The surface this binder covers is built from helices and the loops beside them, and it mixes aromatic and aliphatic side chains with acidic and polar ones. It belongs to a DUF7417 domain-containing protein from the DPANN group, and the sequence used may be just one domain.

Target sequence: MKVRAMKFYKELNLYLATAYAEGFCEGESGTEEEQICAWQWLIDTGTCWQLQGFFGRTAQSLIEQEICGKAKKGFPRK

The binder is a nanobody, numbered sequentially along its chain rather than by an antibody scheme.

Starting sequence: QVQLQESGGGLVQAGDSLRLSCAASGRTSSIKAMGWFRQAPGKEREFVAGIDLRFGVTHYADFVKGRFTISRDNVKNTVYLQMNSLKPEDTAVYYCAARRGGTLSPASEEYDYWGQGTQVTVSS

This is the structural model for those sequences.
Amino acid sequence: MKVRAMKFYKELNLYLATAYAEGFCEGESGTEEEQICAWQWLIDTGTCWQLQGFFGRTAQSLIEQEICGKAKKGFPRK
Amino acid sequence: QVQLQESGGGLVQAGDSLRLSCAASGRTSSIKAMGWFRQAPGKEREFVAGIDLRFGVTHYADFVKGRFTISRDNVKNTVYLQMNSLKPEDTAVYYCAARRGGTLSPASEEYDYWGQGTQVTVSS
């Protein structure tokens, strides 16, 4: 999972990750890599299963397609 | 700014198939997800299927999973709903919807653009 090594991953918070995962607000111009990175952050924090809509189902689908990995212990770091 | 045009509805018998189409036009780069809702008389509009236009992630309502397939033609800016093994309870007006966010939602209020609807009627 290269996206966890990105500088962008380390800069994410709930707002920014949600914006990039959705592709609106600050995330409107996000690259595919940044969008995947945001989804990986939501998966690692468990937040995707706490949000409304299909965030949890989308996260599960991304894991099944191997676009994202399952939550990894120790991530996000700090 | 985005217009959605449904087609492919009609009258069929139970067990038949139909393919619905939804063509998006206008500022199509602003939408990240498209889906289908349906509404039978006297009932609330309900989510049927949707597709994330960036990753191709699909979602289906529990009641239609396995019988319907959503897909997209990137060149035509068109989304399809292949509806197999149709039943009388599938009778409804089917609406195409699109949203600026890429995560699909079962809540109709989360969608920014709507088509006019296409009638699907399944007789026994």
């Amino acid at each position: 999972m290269k996206v966890r090594a990105m500088k962008f991953y380390k800069e994410l918070n709930l707002y920014l990750a949600t914006a990039y995962a959705e592709g609106f607000c600050e995330g409107e111009s996000g690259t595919e890599e940044e969008q995947i990175c945001a989804w990986q952050w939501l998966i690692d924090t468990g937040t995707c299963w706490q949000l409304q809509g299909f965030f949890g189902r989308t996260a599960q689908s991304l894991i099944e397609q191997e676009i994202c990995g399952k939550a990894k212990k120790g991530f996000p770091r700090k | 700014q985005v217009q959605l045009q449904e087609s492919g509805g009609g009258l069929v018998q139970a067990g038949d198939s139909l393919r619905l189409s939804c063509a998006a036009s206008g500022r199509t780069s602003s939408i990240k997800a498209m889906g289908w809702f349906r509404q039978a008389p006297g009932k609330e509009r309900e989510f049927v299927a949707g597709i994330d236009l960036r990753f191709g992630v699909t979602h289906y309502a529990d009641f239609v999973k396995g019988r319907f397939t959503i897909s997209r033609d990137n060149v035509k800016n068109t989304v399809y709903l292949q509806m197999n093994s149709l039943k009388p309870e599938d009778t409804a007006v089917y609406y195409c919807a699109a949203r600026r966010g890429g995560t699909l939602s079962p809540a109709s209020e989360e969608y920014d653009y709507w088509g006019q609807g296409t009638q699907v009627t399944v007789s026994s």

All structures and outcomes here are computed predictions, untested by experiment.

At the start, the binder's CDR2 sets Phe55 against the target's Ile36, Trp39 and Leu62, while its Val57 and His59 lie along the helix bearing the target's Thr58. In CDR3, Arg99 forms a salt bridge with the target's Glu22. Other CDR3 residues join framework Phe47 around the target's Phe54. Each step edits the running best.

Step 1 makes R100K and G101K in CDR3, and the variant is predicted to bind more tightly than the start. The old residues only graze the target. Now both lysines lie against the target's Phe24, and Lys101 also meets its Glu22. Lysine plausibly suits this spot, offering a hydrocarbon stem to the ring and a positive charge near the acid. Both edits are carried forward.

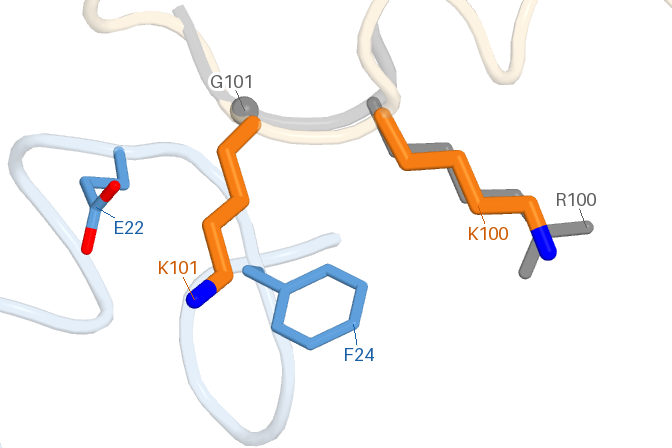
R100K and G101K beside the target's Glu22 and Phe24, with old side chains gray, new ones orange and target residues blue. Dashes in these pictures mark polar contacts in a single prediction; a bond that most other predictions lack is treated as absent in the text.

Step 2 pairs D52T in CDR2 with K101T in CDR3, and the predicted effect is strongly unfavorable. The binder's Asp52 has no lasting contact, whereas Lys101 covers the target's Glu22 and Phe24. The variant cannot be placed reliably, so its new contacts are unknown.

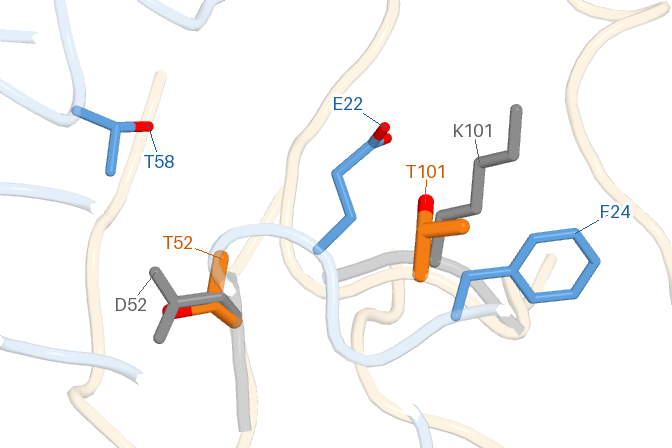
D52T and K101T laid onto the earlier design's pose, with the target's Glu22, Phe24 and Thr58.

In step 3, with K101G and T103G in place, the modelled binder falls far short of the running best. Its position on the target is again uncertain. The binder's Thr103 had hydrogen-bonded to the target's Glu22 and rested against its Trp39 and Phe55. Glycines remove both side chains and probably loosen CDR3.

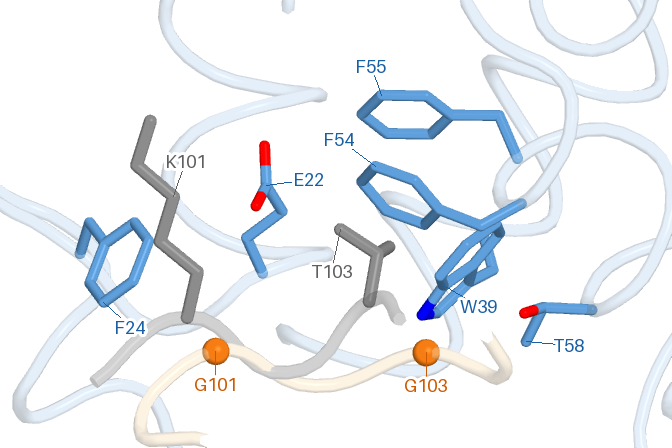
K101G and T103G near the target's Glu22, Phe24, Trp39 and Phe55.

Step 4 sets K100R and G102K against the running best, and predicted binding is much weaker. Arg100 gives up the lysine's contact with the target's Phe24. Lys102 keeps glycine's backbone hydrogen bond to the target's Glu22 and reaches its Gly23 and Gln35, but the binder's Phe47, Arg54 and His59 lose packing. A side chain here may crowd the interface.

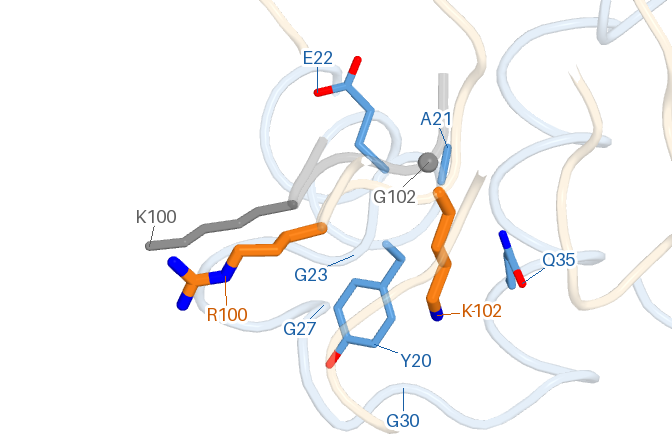
K100R and G102K near the target's Glu22, Gly23 and Gln35.

Step 5 makes K101A and L104I, and the variant is expected to bind far less tightly. Ala101 still meets the target's Glu22 but not its Phe24. Ile104 stays against the target's Phe54 without leucine's backbone hydrogen bond to it, perhaps because branching near the backbone shifts the loop.

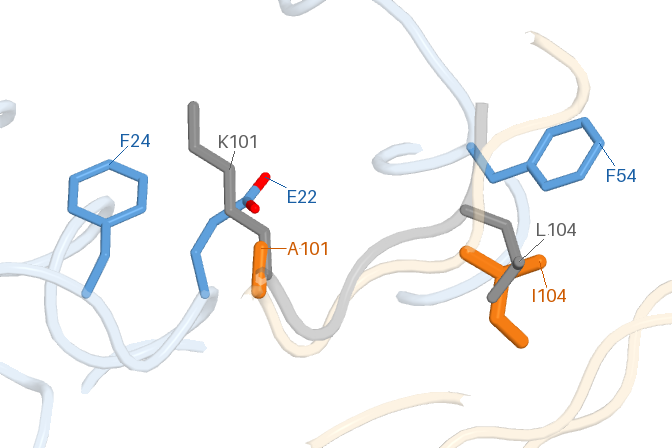
K101A and L104I with the target's Glu22, Phe24 and Phe54.

For step 6, R54P and F55H in CDR2, the computed effect is very unfavorable. No dependable placement emerges. Proline cannot supply Arg54's hydrogen bonds to the target's Gln35 and Ala21 backbone, and histidine is a more polar partner than phenylalanine for the target's Ile36, Trp39 and Leu62. Either could matter.

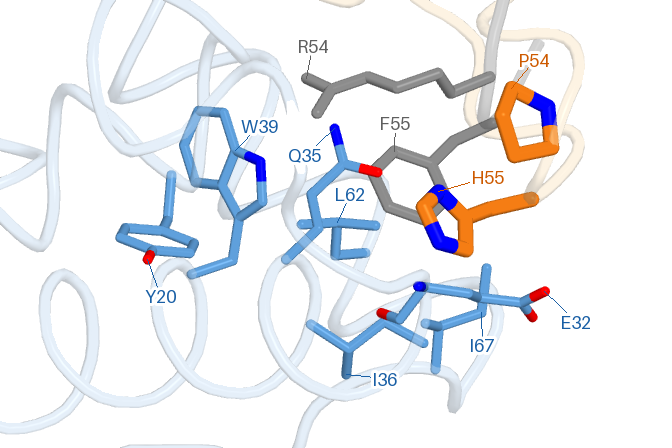
R54P and F55H near the target's Gln35, Ile36, Trp39 and Leu62.

With L104F and P106D in step 7, the binder is predicted to underperform badly. Both original residues lean on the target's Phe54, and the variant's position is unresolved. Extra bulk and a negative charge may each fit poorly beside that ring.

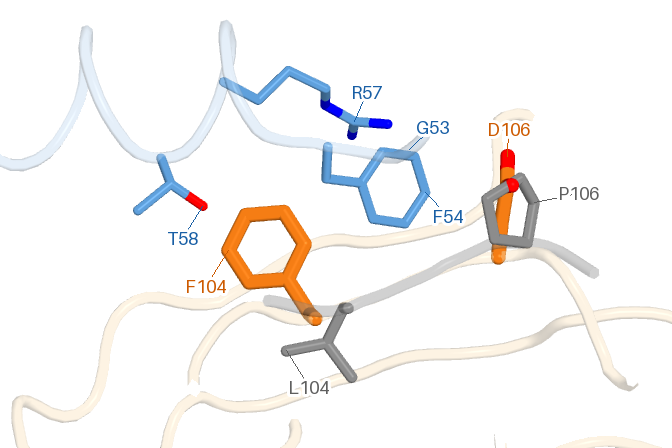
L104F and P106D laid onto the earlier design's pose, near the target's Gly53 and Phe54.

Step 8 brings V57G and P106I, and modelled binding is much weaker. Valine covers the target's Thr58 and Ser61, whereas glycine only brushes Ser61. The binder's His59 also loses its hold on that threonine. Ile106 retains proline's contact with the target's Phe54, so the visible damage lies in CDR2.

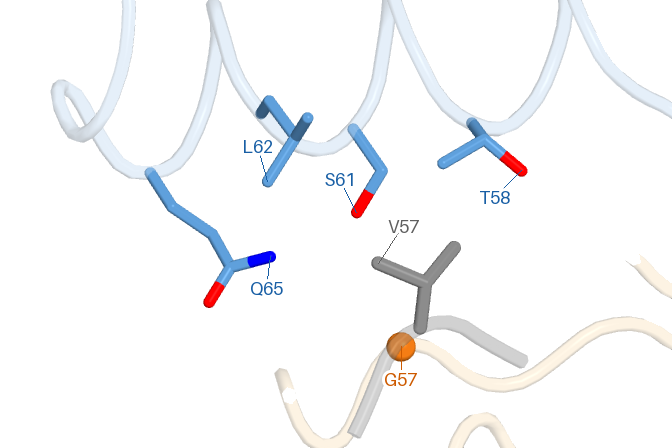
V57G beside the target's Thr58, Ser61 and Leu62.

Step 9 makes K100V and K101T, and the variant is predicted to bind less tightly. The shorter side chains largely withdraw from the target's Phe24, and the binder's Thr103 leaves the target's Trp39. A new salt bridge from binder Asp62 to target Arg57 apparently does not compensate.

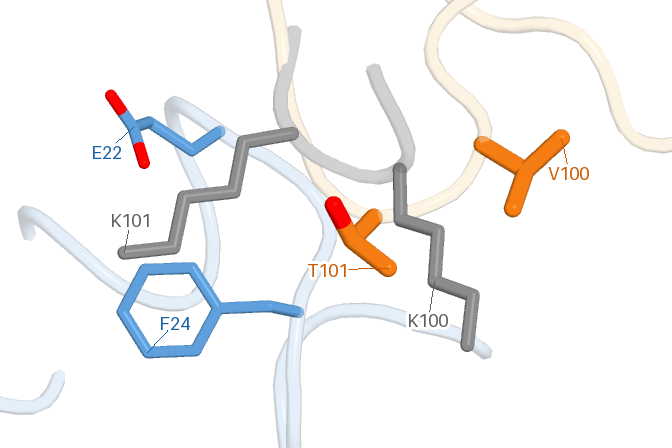
K100V and K101T with the target's Glu22 and Phe24.

In step 10, K101T and S105G have a strongly unfavorable predicted effect. Thr101 meets the target's Glu22, but neither it nor Lys100 rests on the target's Phe24. Position 105 skims the target's Phe54 before and after, so any cost of glycine may come from added flexibility.

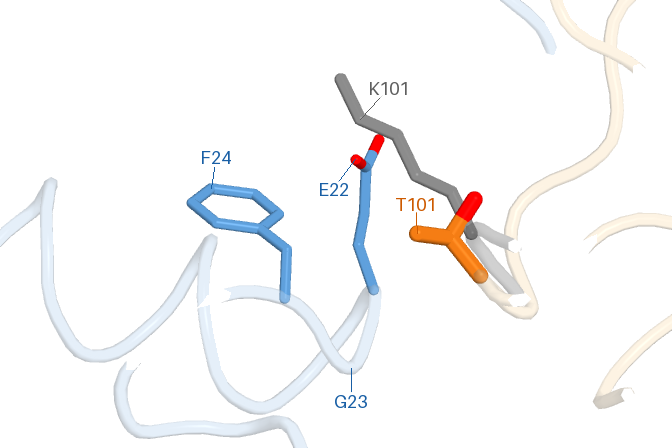
K101T near the target's Glu22, Gly23 and Phe24.

With K101T and T103A in step 11, the modelled binder trails the running best by a wide margin. Thr101 hardly reaches the target. Ala103 keeps none of threonine's contacts with the target's Glu22, Trp39 and Phe55, suggesting that a methyl group is too small for this space.

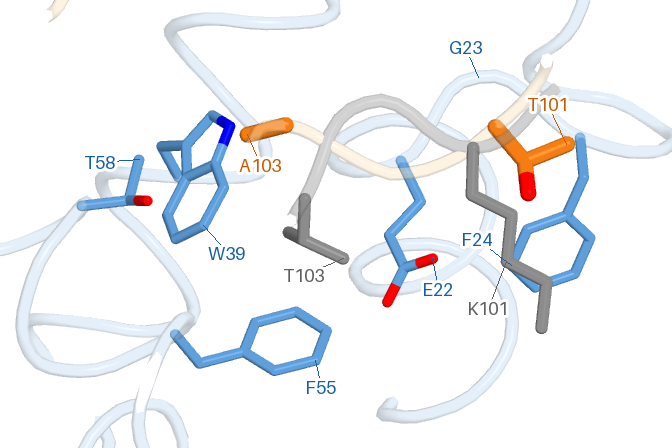
K101T and T103A near the target's Glu22, Phe24, Trp39 and Phe55.

Step 12 compares T103V and L104P with the running best, and predicted binding is tighter. Valine has threonine's shape with a methyl in place of the hydroxyl, which should suit aromatic neighbors. It keeps the packing, adds the target's Phe54 and hydrogen-bonds to its Glu22 through the backbone. Pro104 stays against the target's Phe54, trades a backbone hydrogen bond there for one to its Gln52, and may stiffen the loop. Both edits are carried forward, although Lys100 slips off the target's Phe24.

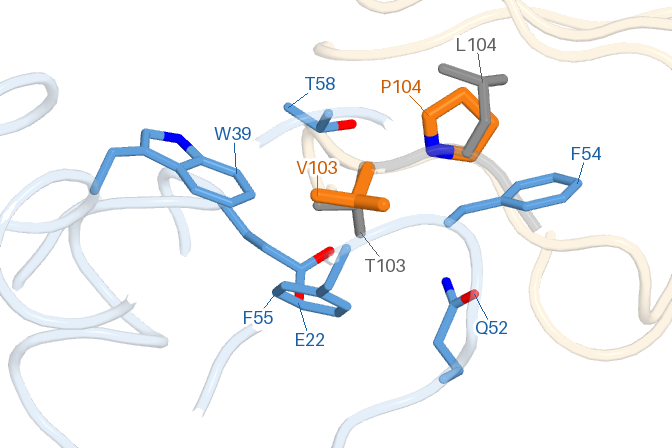
T103V and L104P among the target's Glu22, Trp39, Gln52, Phe54 and Phe55.

Step 13 makes V57A and P104I, and the variant is expected to bind far less tightly. Ala57 keeps the target's Thr58 but loses its Ser61. Ile104 still touches the target's Phe54, but the backbone hydrogen bonds from positions 103 and 104 disappear, consistent with a shifted loop.

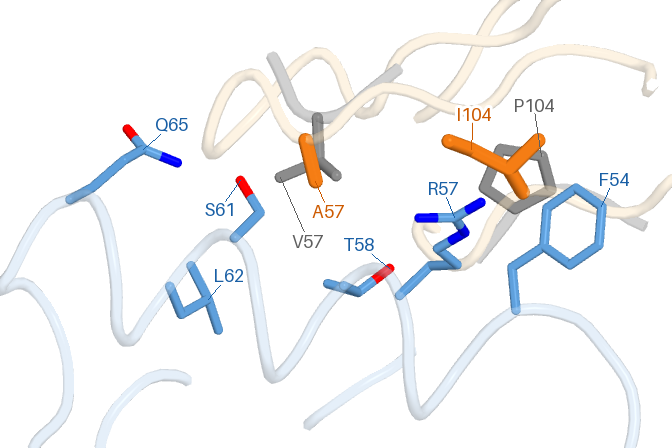
V57A and P104I with the target's Phe54, Thr58 and Ser61.

For step 14, H59L and K100L, the computed effect is sharply unfavorable. The variant has no trustworthy placement. Lys100 is by now peripheral, whereas His59 lies against the target's Phe54 and Arg57 and hydrogen-bonds to its Thr58. Leucine cannot make that bond, a plausible though unisolated cause.

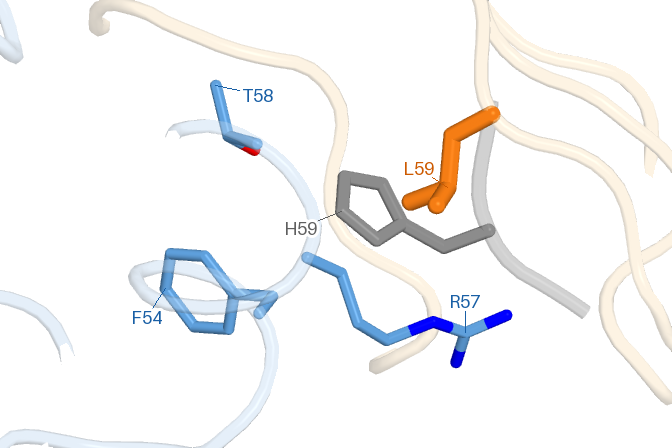
H59L beside the target's Phe54, Arg57 and Thr58.

With V57I and E109S in step 15, the binder is predicted to roughly match the running best. Isoleucine keeps valine's contacts and extends to the target's Leu62, while CDR3 position 109 stays clear of the target. Neither edit is kept.

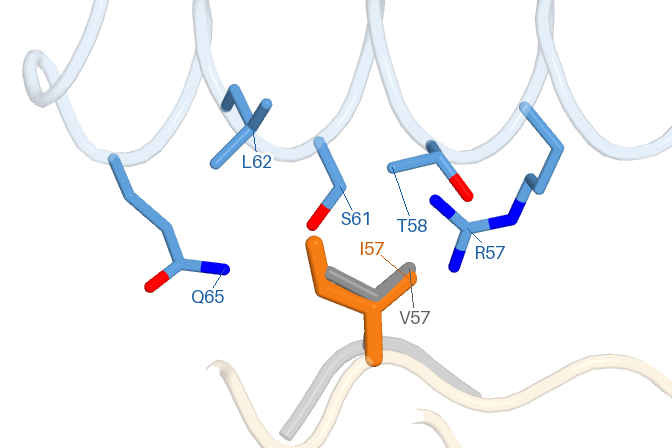
V57I along the target's Thr58, Ser61 and Leu62.

Step 16 brings H59Y and S105W, and modelled binding is much weaker. Tyrosine preserves histidine's contacts, and tryptophan settles against the target's Gln52 and Gly53, where serine made little contact. However, the binder's Arg54 leaves the target's Gln35, and Val103 loses its hydrogen bond to the target's Glu22. The larger rings may displace the binder.

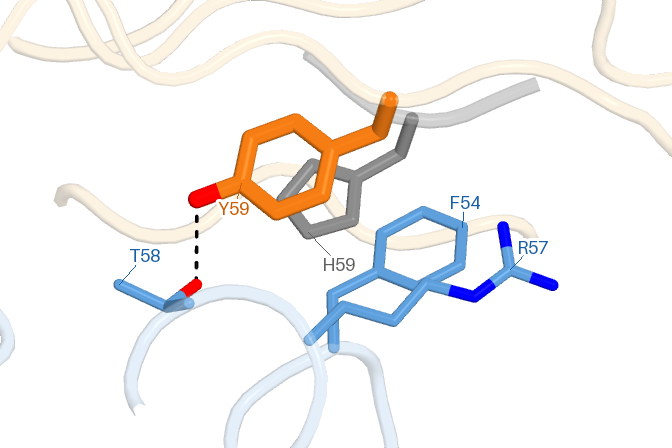
H59Y with the target's Phe54, Arg57 and Thr58.

Step 17 makes G102N and V103Y, and the variant is predicted to bind far less tightly. Asn102 adds a hydrogen bond to the target's Ala21 backbone. Tyr103 bonds to the target's Gln35 and Trp39 but abandons its Glu22 and Phe55. The binder's Arg99 salt bridge and Phe47 contact also go, suggesting that the new bonds come at the expense of fit.

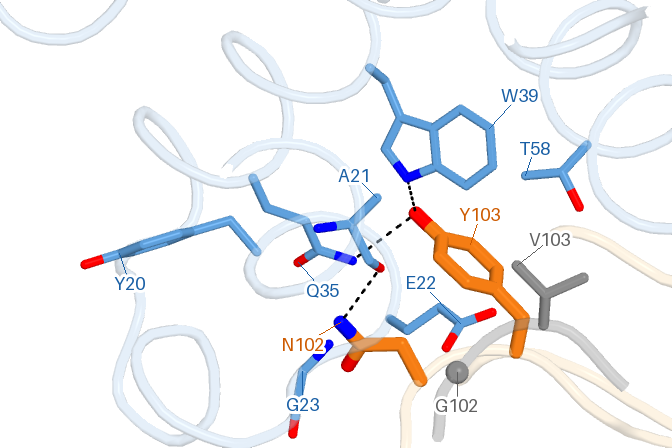
G102N and V103Y near the target's Ala21, Glu22, Gln35 and Trp39.

In step 18, T58E in CDR2 and P104W have a very unfavorable predicted effect. The binder's Thr58 grazes the target's Arg57, and glutamate forms no salt bridge there. Trp104 reaches that arginine and the target's Phe54 but lacks proline's backbone hydrogen bond. It may crowd out the binder's Phe47 and His59, which both leave the ring. The Arg99 salt bridge breaks too.

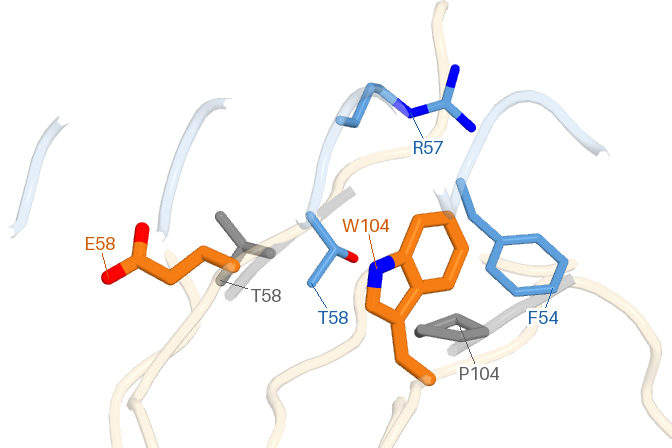
T58E and P104W near the target's Phe54, Arg57 and Thr58.

With D52E and A107R in step 19, the binder is predicted to outperform the running best. The longer Glu52 just reaches the target's Gln35, and CDR3 position 107 has no lasting contact before or after. The binder's Phe55 gains the target's Glu32, while Arg54 loses packing against its Gln35. These small shifts do not clearly explain the gain. Both edits are kept.

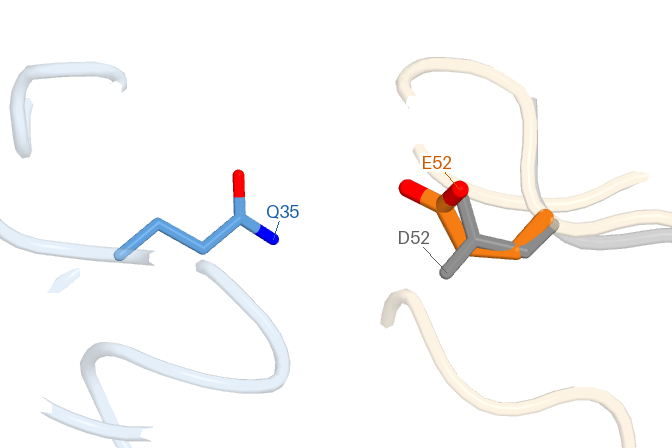
D52E beside the target's Gln35.

This last variant is the overall best, carrying D52E, R100K, G101K, T103V, L104P and A107R. It is predicted to bind much more tightly than the start, with a confidently modelled interface.

Final sequence: QVQLQESGGGLVQAGDSLRLSCAASGRTSSIKAMGWFRQAPGKEREFVAGIELRFGVTHYADFVKGRFTISRDNVKNTVYLQMNSLKPEDTAVYYCAARKKGVPSPRSEEYDYWGQGTQVTVSS

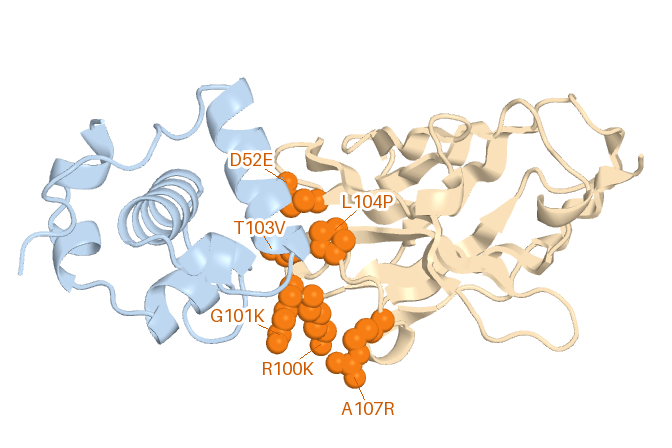
The final complex, with the target pale blue, the binder pale orange and side chains that differ from the start as orange spheres.

Because the edits come in pairs, preferences at single positions are inferences. Around the target's Glu22 and Phe24, the predictions favor a binder with Arg99 for the salt bridge, a long, positive Lys101, and a Gly102 that bonds through its backbone. At binder position 103 they favor a compact, branched side chain such as valine against the target's Trp39, Phe54 and Phe55. The binder's Phe47, Pro104 and Pro106 complete the cover of the target's Phe54.

In CDR2, the favored design keeps Arg54 bonded to the target's Gln35 and a hydrophobic Phe55 against its Ile36, Leu62 and Ile67. Valine or isoleucine at binder position 57 covers the target's Thr58 and Ser61, and His59 supplies a ring and a hydrogen bond beside them.

The predictions argue against shrinking binder positions 57, 101 or 103, adding a side chain at 102, or placing large aromatics at 103 through 105. On this surface they favor a close fit that preserves the contacts around the target's Glu22 and Phe54 over extra contacts that disturb them.